# Reading a minibinder interface on ribosomal protein L6

The surface this binder covers on bacterial 50S ribosomal protein L6 is mostly helical, a strip of nonpolar side chains bordered by arginines and a lysine. The 94-residue minibinder lies across it using its first and fourth helices. All structures here are predicted, and every verdict on binding is computed from them rather than measured.

Target sequence: MSRVAKAPVVVPAGVDVKINGQVITIKGKNGELTRTLNDAVEVKHADNTLTFGPRDGYADGWAQAGTARALLKLNGYRCYRRLH

Starting binder: ENEPAEEAFEALLQARLNYKSIASSPSKKRRVRRMLRRKEAEVRRGVRSPRLKRLFRRLKNIFFRMLGGPSKKELDRLNDELAEVTEEFIDELQ

Co-folded model of the target and the binder:
Amino acid sequence: MSRVAKAPVVVPAGVDVKINGQVITIKGKNGELTRTLNDAVEVKHADNTLTFGPRDGYADGWAQAGTARALLKLNGYRCYRRLH
Amino acid sequence: ENEPAEEAFEALLQARLNYKSIASSPSKKRRVRRMLRRKEAEVRRGVRSPRLKRLFRRLKNIFFRMLGGPSKKELDRLNDELAEVTEEFIDELQ
Repeated sequence: MSRVAKAPVVVPAGVDVKINGQVITIKGKNGELTRTLNDAVEVKHADNTLTFGPRDGYADGWAQAGTARALLKLNGYRCYRRLH
Repeated sequence: ENEPAEEAFEALLQARLNYKSIASSPSKKRRVRRMLRRKEAEVRRGVRSPRLKRLFRRLKNIFFRMLGGPSKKELDRLNDELAEVTEEFIDELQ
């Protein structure tokens, strides 16, 4: 019952996101970050939002999706954050 | 501003991603517990927010219980609790 993973993440202004398979690249003012998602996690980028969910055949997918969502929110915040 | 909190949080989330590997190995469990205790000490020294300190301690304790070999039902409950506190932590950082 991991409802947290279902909440979409709005991509902030000034941040660009590129998804290639399980690899997500986040570019912001303060840097670029590339992260490979766990095989159990599916991420979709549409309408300036990211949505996370399980991939078929993985029992732990919702828990993993929630963790990945939290990491990407943290990583996006750090890449976007002003210098001070 | 809250860089020790951000670093500690990221380390815990990365350990959570690797849960199955860590949980199956007594030596990995010991190393991860030691690492997360060290991260908490860094948070206590470098972060002024009492709420961030309490939230990280809570995250750490939940994850430590997950490493302790809980039943499937208890693990499901701990995963839900971890997710909730994780969101509180992110909200407090922002």

Each round ranks a variant against the current lead, initially the starting binder. Target residues are always identified as such, and all others belong to the binder.

1. The first variant combines L17K and D80L, and the predicted verdict is strongly destabilizing for binding. In the current lead, L17 rests against the target's T67 and L71, while D80 grazes the start of the target chain. The variant cannot be placed reliably, so its contacts are unknown. A charge beside the nonpolar strip may be costly, but the substitutions are not tested separately, and both are dropped.

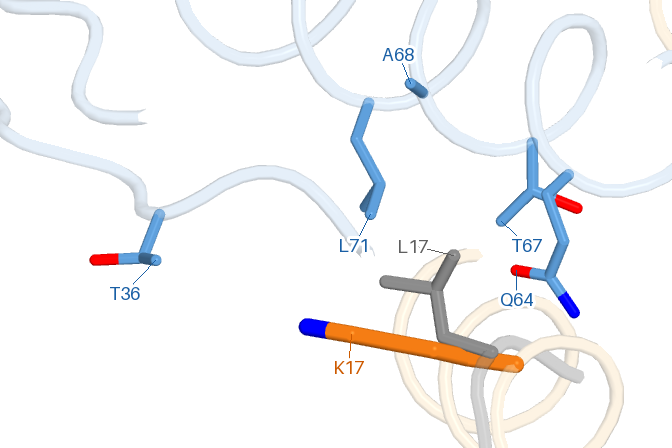
L17K with target residues Q64, T67 and L71, showing the old side chain in gray, the new one in orange and the target's residues in blue. In every panel, a dashed line is a polar contact in that particular model; some don't hold up in repeat predictions, and the text doesn't count them.

2. Introducing E1S, F9L and L17A increases predicted affinity. On helix 1, A17 keeps the backbone hydrogen bond to the target's Q64 but gives up the leucine's packing, and L9 meets the target's L74 as phenylalanine does. Position 1 stays off the interface, while D80 settles against the target's S2. Smaller side chains may let the helix seat more comfortably, though no single substitution can take the credit. This becomes the current lead.

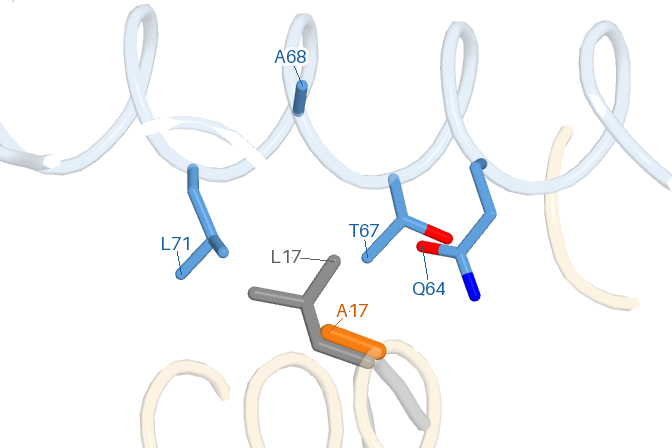
L17A with target residues Q64, T67, A68 and L71.

3. The N79Q variant, modelled with the target, seems no different as a binder. Either amide on helix 4 only brushes the target's A63. A salt bridge appears between K20 and the target's D60 without evident benefit, and N79 stays.

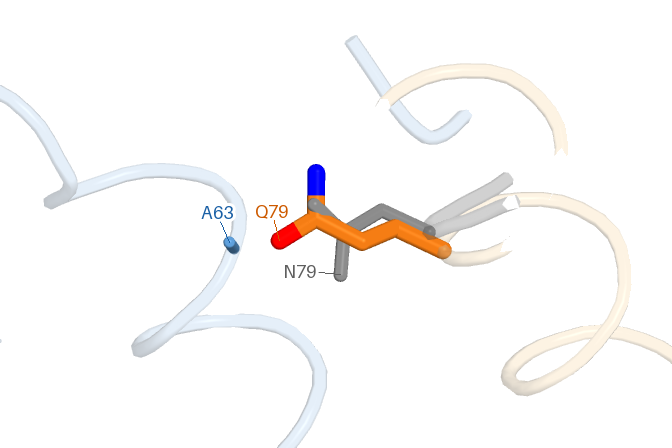
N79Q beside target residue A63.

4. For L93I, the computed verdict is neutral for binding. Both isomers lean on the target's Y77 from the end of helix 4, although isoleucine loses the backbone hydrogen bond to it. The bridge from K20 to the target's D60 appears again. The retained packing may be enough here, and the current lead stands.

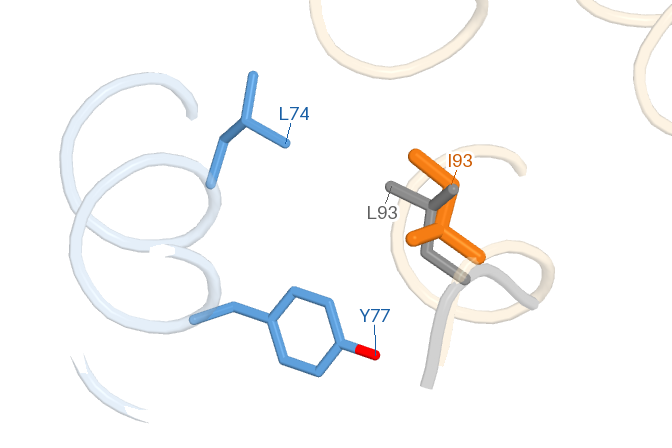
L93I with target residues L74 and Y77.

5. Putting E7G into the binder leaves its predicted affinity about the same. E7 only skims the target's R78 from helix 1, so there is probably little to lose when glycine drops that contact. The substitution is not kept.

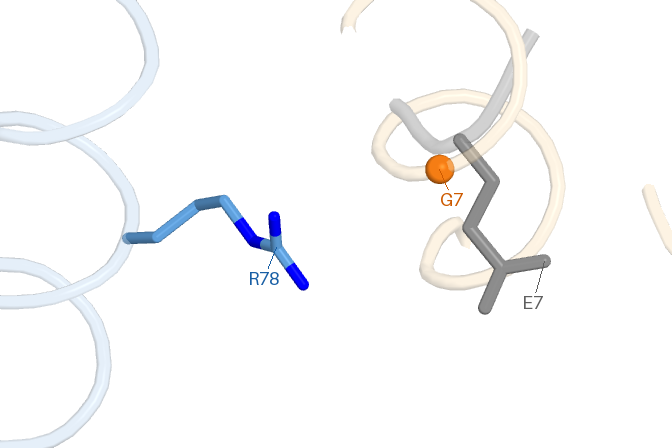
E7G beside target residue R78.

6. Modelled in the complex, the variant with E7L, A83S and E84M appears to bind about as well as the current lead. L7 and M84 remain marginal, like the glutamates they replace. S83 sits more firmly against the target's V4, while D80 loses its packing with the target's S2. These small shifts may cancel, and nothing carries forward.

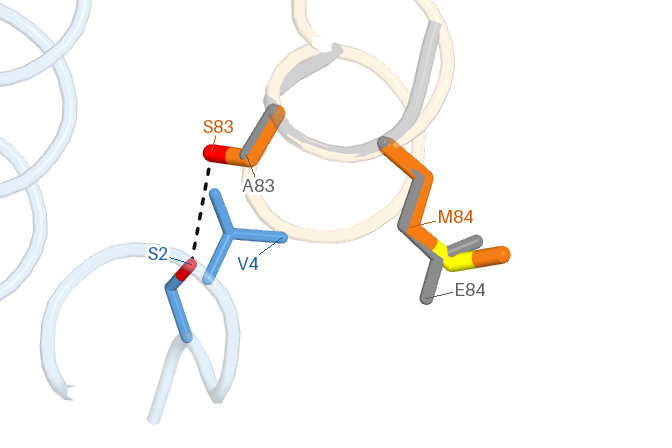
A83S and E84M with target residues S2 and V4.

7. The pairing of D76S and D80R is predicted to be neutral for binding. Position 76 has no lasting contact either way. R80 still touches the target's M1 but loses the aspartate's packing and hydrogen bond with the target's S2. This stretch of helix 4 seems to tolerate even a charge reversal, and the current lead is unchanged.

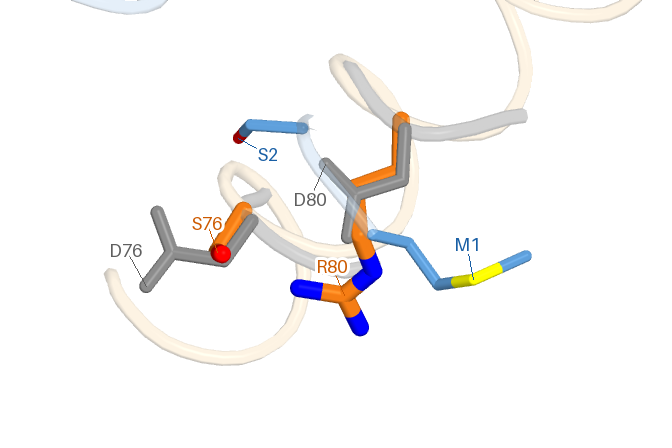
D80R and D76S with target residues M1 and S2.

8. Introducing R31E, S49N and R57E leaves computed affinity essentially unchanged. They sit on helix 2, a loop and helix 3, and none engages the target before or after, which probably explains the result. All are set aside.

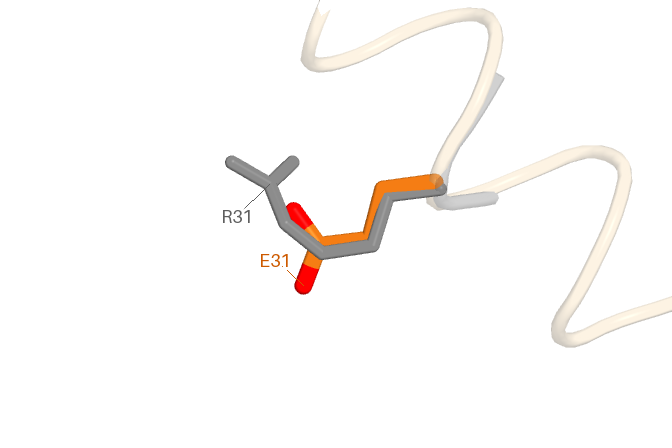
R31E, with no target residue near enough to draw.

9. The variant with E3K and E7R is, in the model, seemingly no stronger or weaker. Both glutamates lie at the fringe of the target's R78, and their basic replacements make no stable contact. D80 also loses its packing against the target's M1 and S2. Neither glutamate appears essential in the current lead, which stays in place.

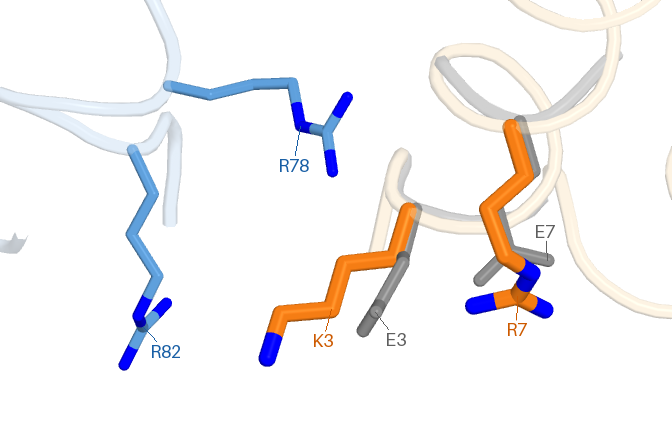
E3K and E7R with target residues R78 and R82.

10. For E6Y, N79V and E87F together, the predicted verdict is destabilizing for binding. The aromatic rings keep some packing, but Y6 loses the salt bridges to the target's R78 and R81, and F87 loses those to the target's R69 and K73. V79 remains peripheral, and D80 lets go of the target's M1 and S2. Lost charge pairing is the likeliest cause, despite a new bridge from E3 to the target's R78, but the blame cannot be divided. The variant is dropped.

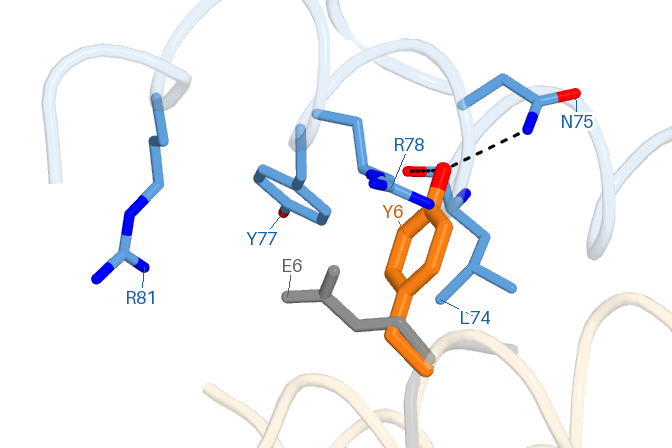
E6Y with target residues L74, Y77, R78 and R81.

11. Introducing Q14E raises the binder's predicted affinity. The glutamine on helix 1 hardly reaches the target's R35 and L71, whereas glutamate forms a salt bridge with that arginine. The side chains are almost the same shape and nothing else is substituted, so the added charge is the likely reason. E14 joins the current lead.

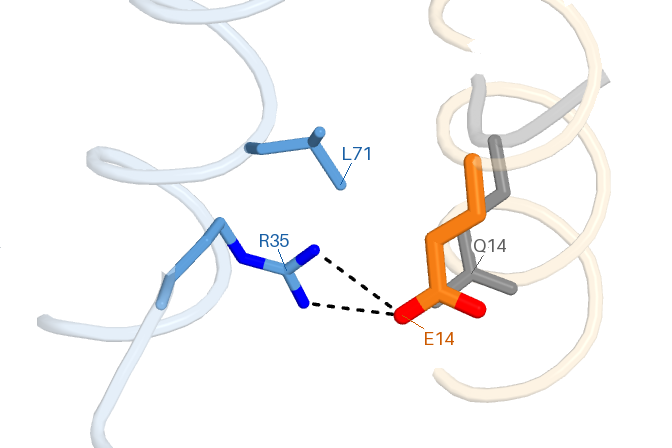
Q14E with target residues R35 and L71.

12. The E10P variant, modelled with the target, looks like a weaker binder. E10 bridges the target's R35 and R78 and hydrogen-bonds to its N75, while proline merely rests on the target's L74. E6 also loses its hold on the target's L74 and R78, although E7 picks up that arginine. Proline lacks both a charge and a backbone amide hydrogen, so it may distort helix 1 as well as removing an anchor. E10 stays.

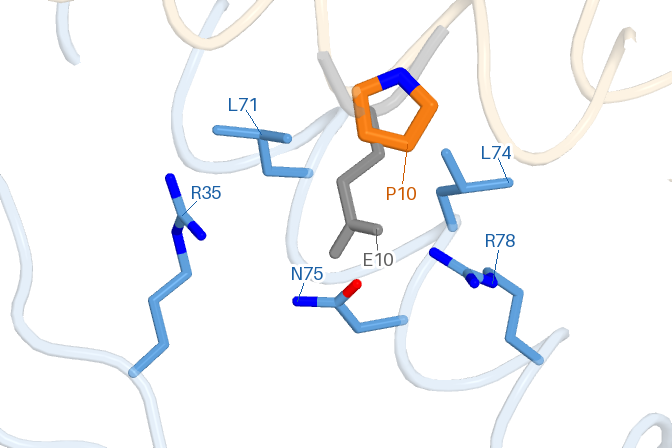
E10P with target residues R35, L74, N75 and R78.

13. The combination of E6D, L9F and D80H is computed to be destabilizing for binding. The shorter D6 still reaches the target's L74 and R78 but no longer its Y77 or R81. F9 keeps the contact with the target's L74, H80 disengages from the target's M1 and S2, and E10 gains some packing. Reduced reach at position 6 is a plausible cause, though the other substitutions may contribute. None is kept.

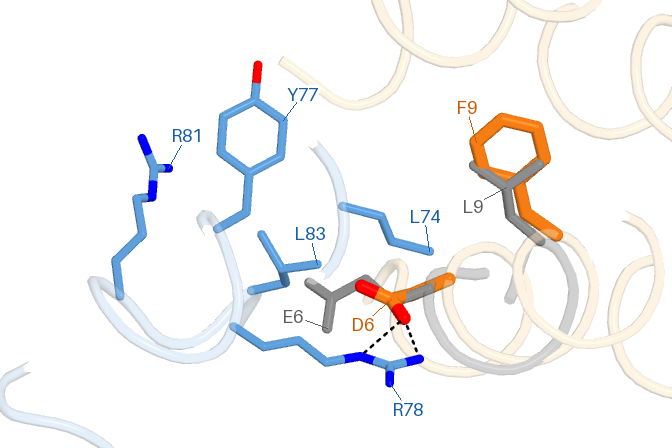
E6D and L9F with target residues L74, Y77, R78 and R81.

14. Placing R16H in the binder leaves its expected affinity about level. Arginine lies against the target's T67, while histidine hydrogen-bonds to that threonine and touches the target's A63. Position 16 gains a backbone hydrogen bond to the target's Q64 as A17 loses its own, which looks like an even trade. R16 remains.

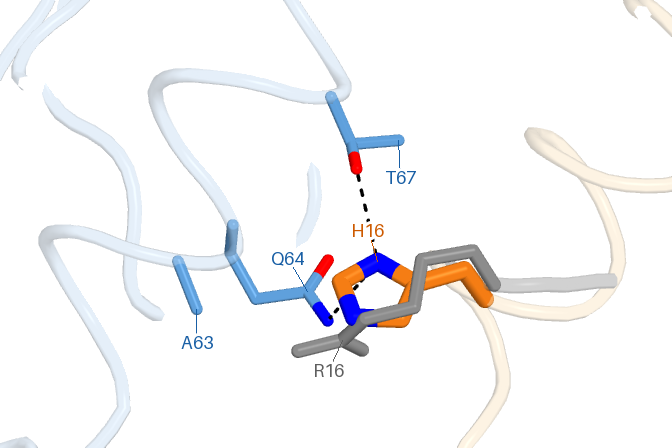
R16H with target residues A63, Q64 and T67.

15. In the modelled complex, the R16K variant seems to bind much like the current lead. Lysine keeps the packing on the target's T67 and adds hydrogen bonds to it and to the backbone of the target's A63. The backbone bond to the target's Q64 again moves from A17 to position 16. New contacts evidently need not improve a prediction, and R16 is retained.

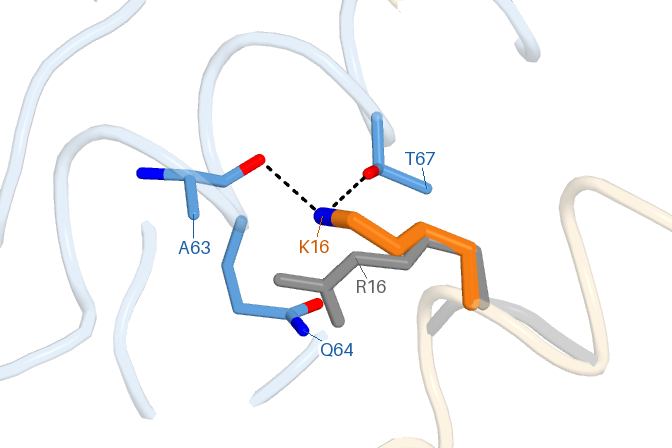
R16K with target residues A63, Q64 and T67.

16. For E7D with E42A, the predicted verdict is stabilizing for binding. D7 forms a salt bridge with the target's R78, which E7 only grazes. E10 gains packing against the target's L74, and R16 pairs with the target's D60. Position 42 on helix 2 stays off the interface, so the aspartate is the likelier contributor, though it is not tested alone. Its shorter chain may position the charge better, offering something glycine, leucine and arginine cannot. Both substitutions enter the current lead.

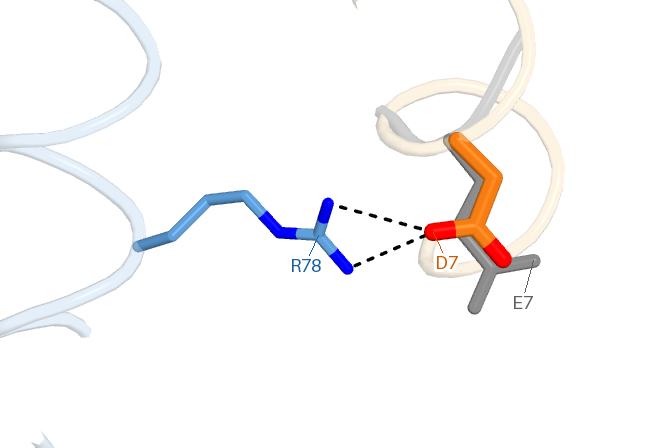
E7D beside target residue R78.

17. Introducing E3W, D80E and L93I lowers predicted affinity. E3 now bridges the target's R78 and R81, whereas tryptophan only lies against the former. E80 loses the hydrogen bond to the target's S2, and I93 trades a backbone bond to the target's Y77 for packing. D7 also loses its salt bridge, and packing shifts elsewhere. Since L93I alone is neutral and E3K is tolerated in an earlier lead, the bulky ring may be disturbing the acidic cluster that now includes D7, though D80E could also matter. The variant is dropped.

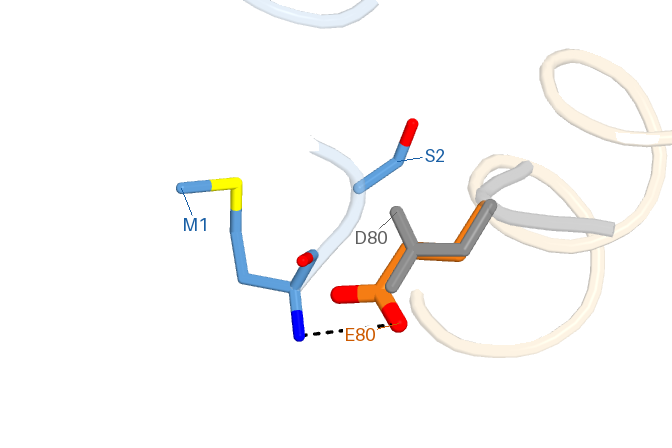
D80E with target residues M1 and S2.

The best design overall comes from round 16 and carries E1S, E7D, F9L, Q14E, L17A and E42A. It ranks far above the start in predicted binding, and its interface is modelled with confidence.

Final binder: SNEPAEDALEALLEARANYKSIASSPSKKRRVRRMLRRKEAAVRRGVRSPRLKRLFRRLKNIFFRMLGGPSKKELDRLNDELAEVTEEFIDELQ

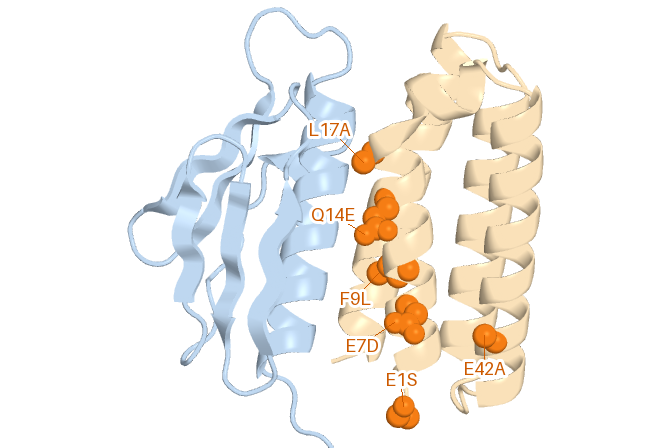
The final complex, with the target in pale blue, the binder in pale orange and side chains that differ from the start as orange spheres.

The predictions favor an acidic face on helix 1. E3, E6 and D7 gather around the target's R78, with E3 and E6 also reaching its R81. E10 spans the target's R35 and R78, and E14, the clearest single gain, pairs with its R35. Length seems to matter too, with glutamate preferred at position 6 and aspartate at 7. On helix 4, E87 meets the target's R69 and K73.

Between these charges, the models favor modest nonpolar side chains: L9 on the target's L74, L13 and I90 around its A70, and a small A17 beside its Q64. Positions 16, 79 and 93 accept similar residues, and the tested sites on helices 2 and 3 make no steady contact. The predictions argue against proline at position 10 and, on evidence from combined substitutions only, against lysine at 17 or aromatic rings in place of the acids at 3, 6 and 87.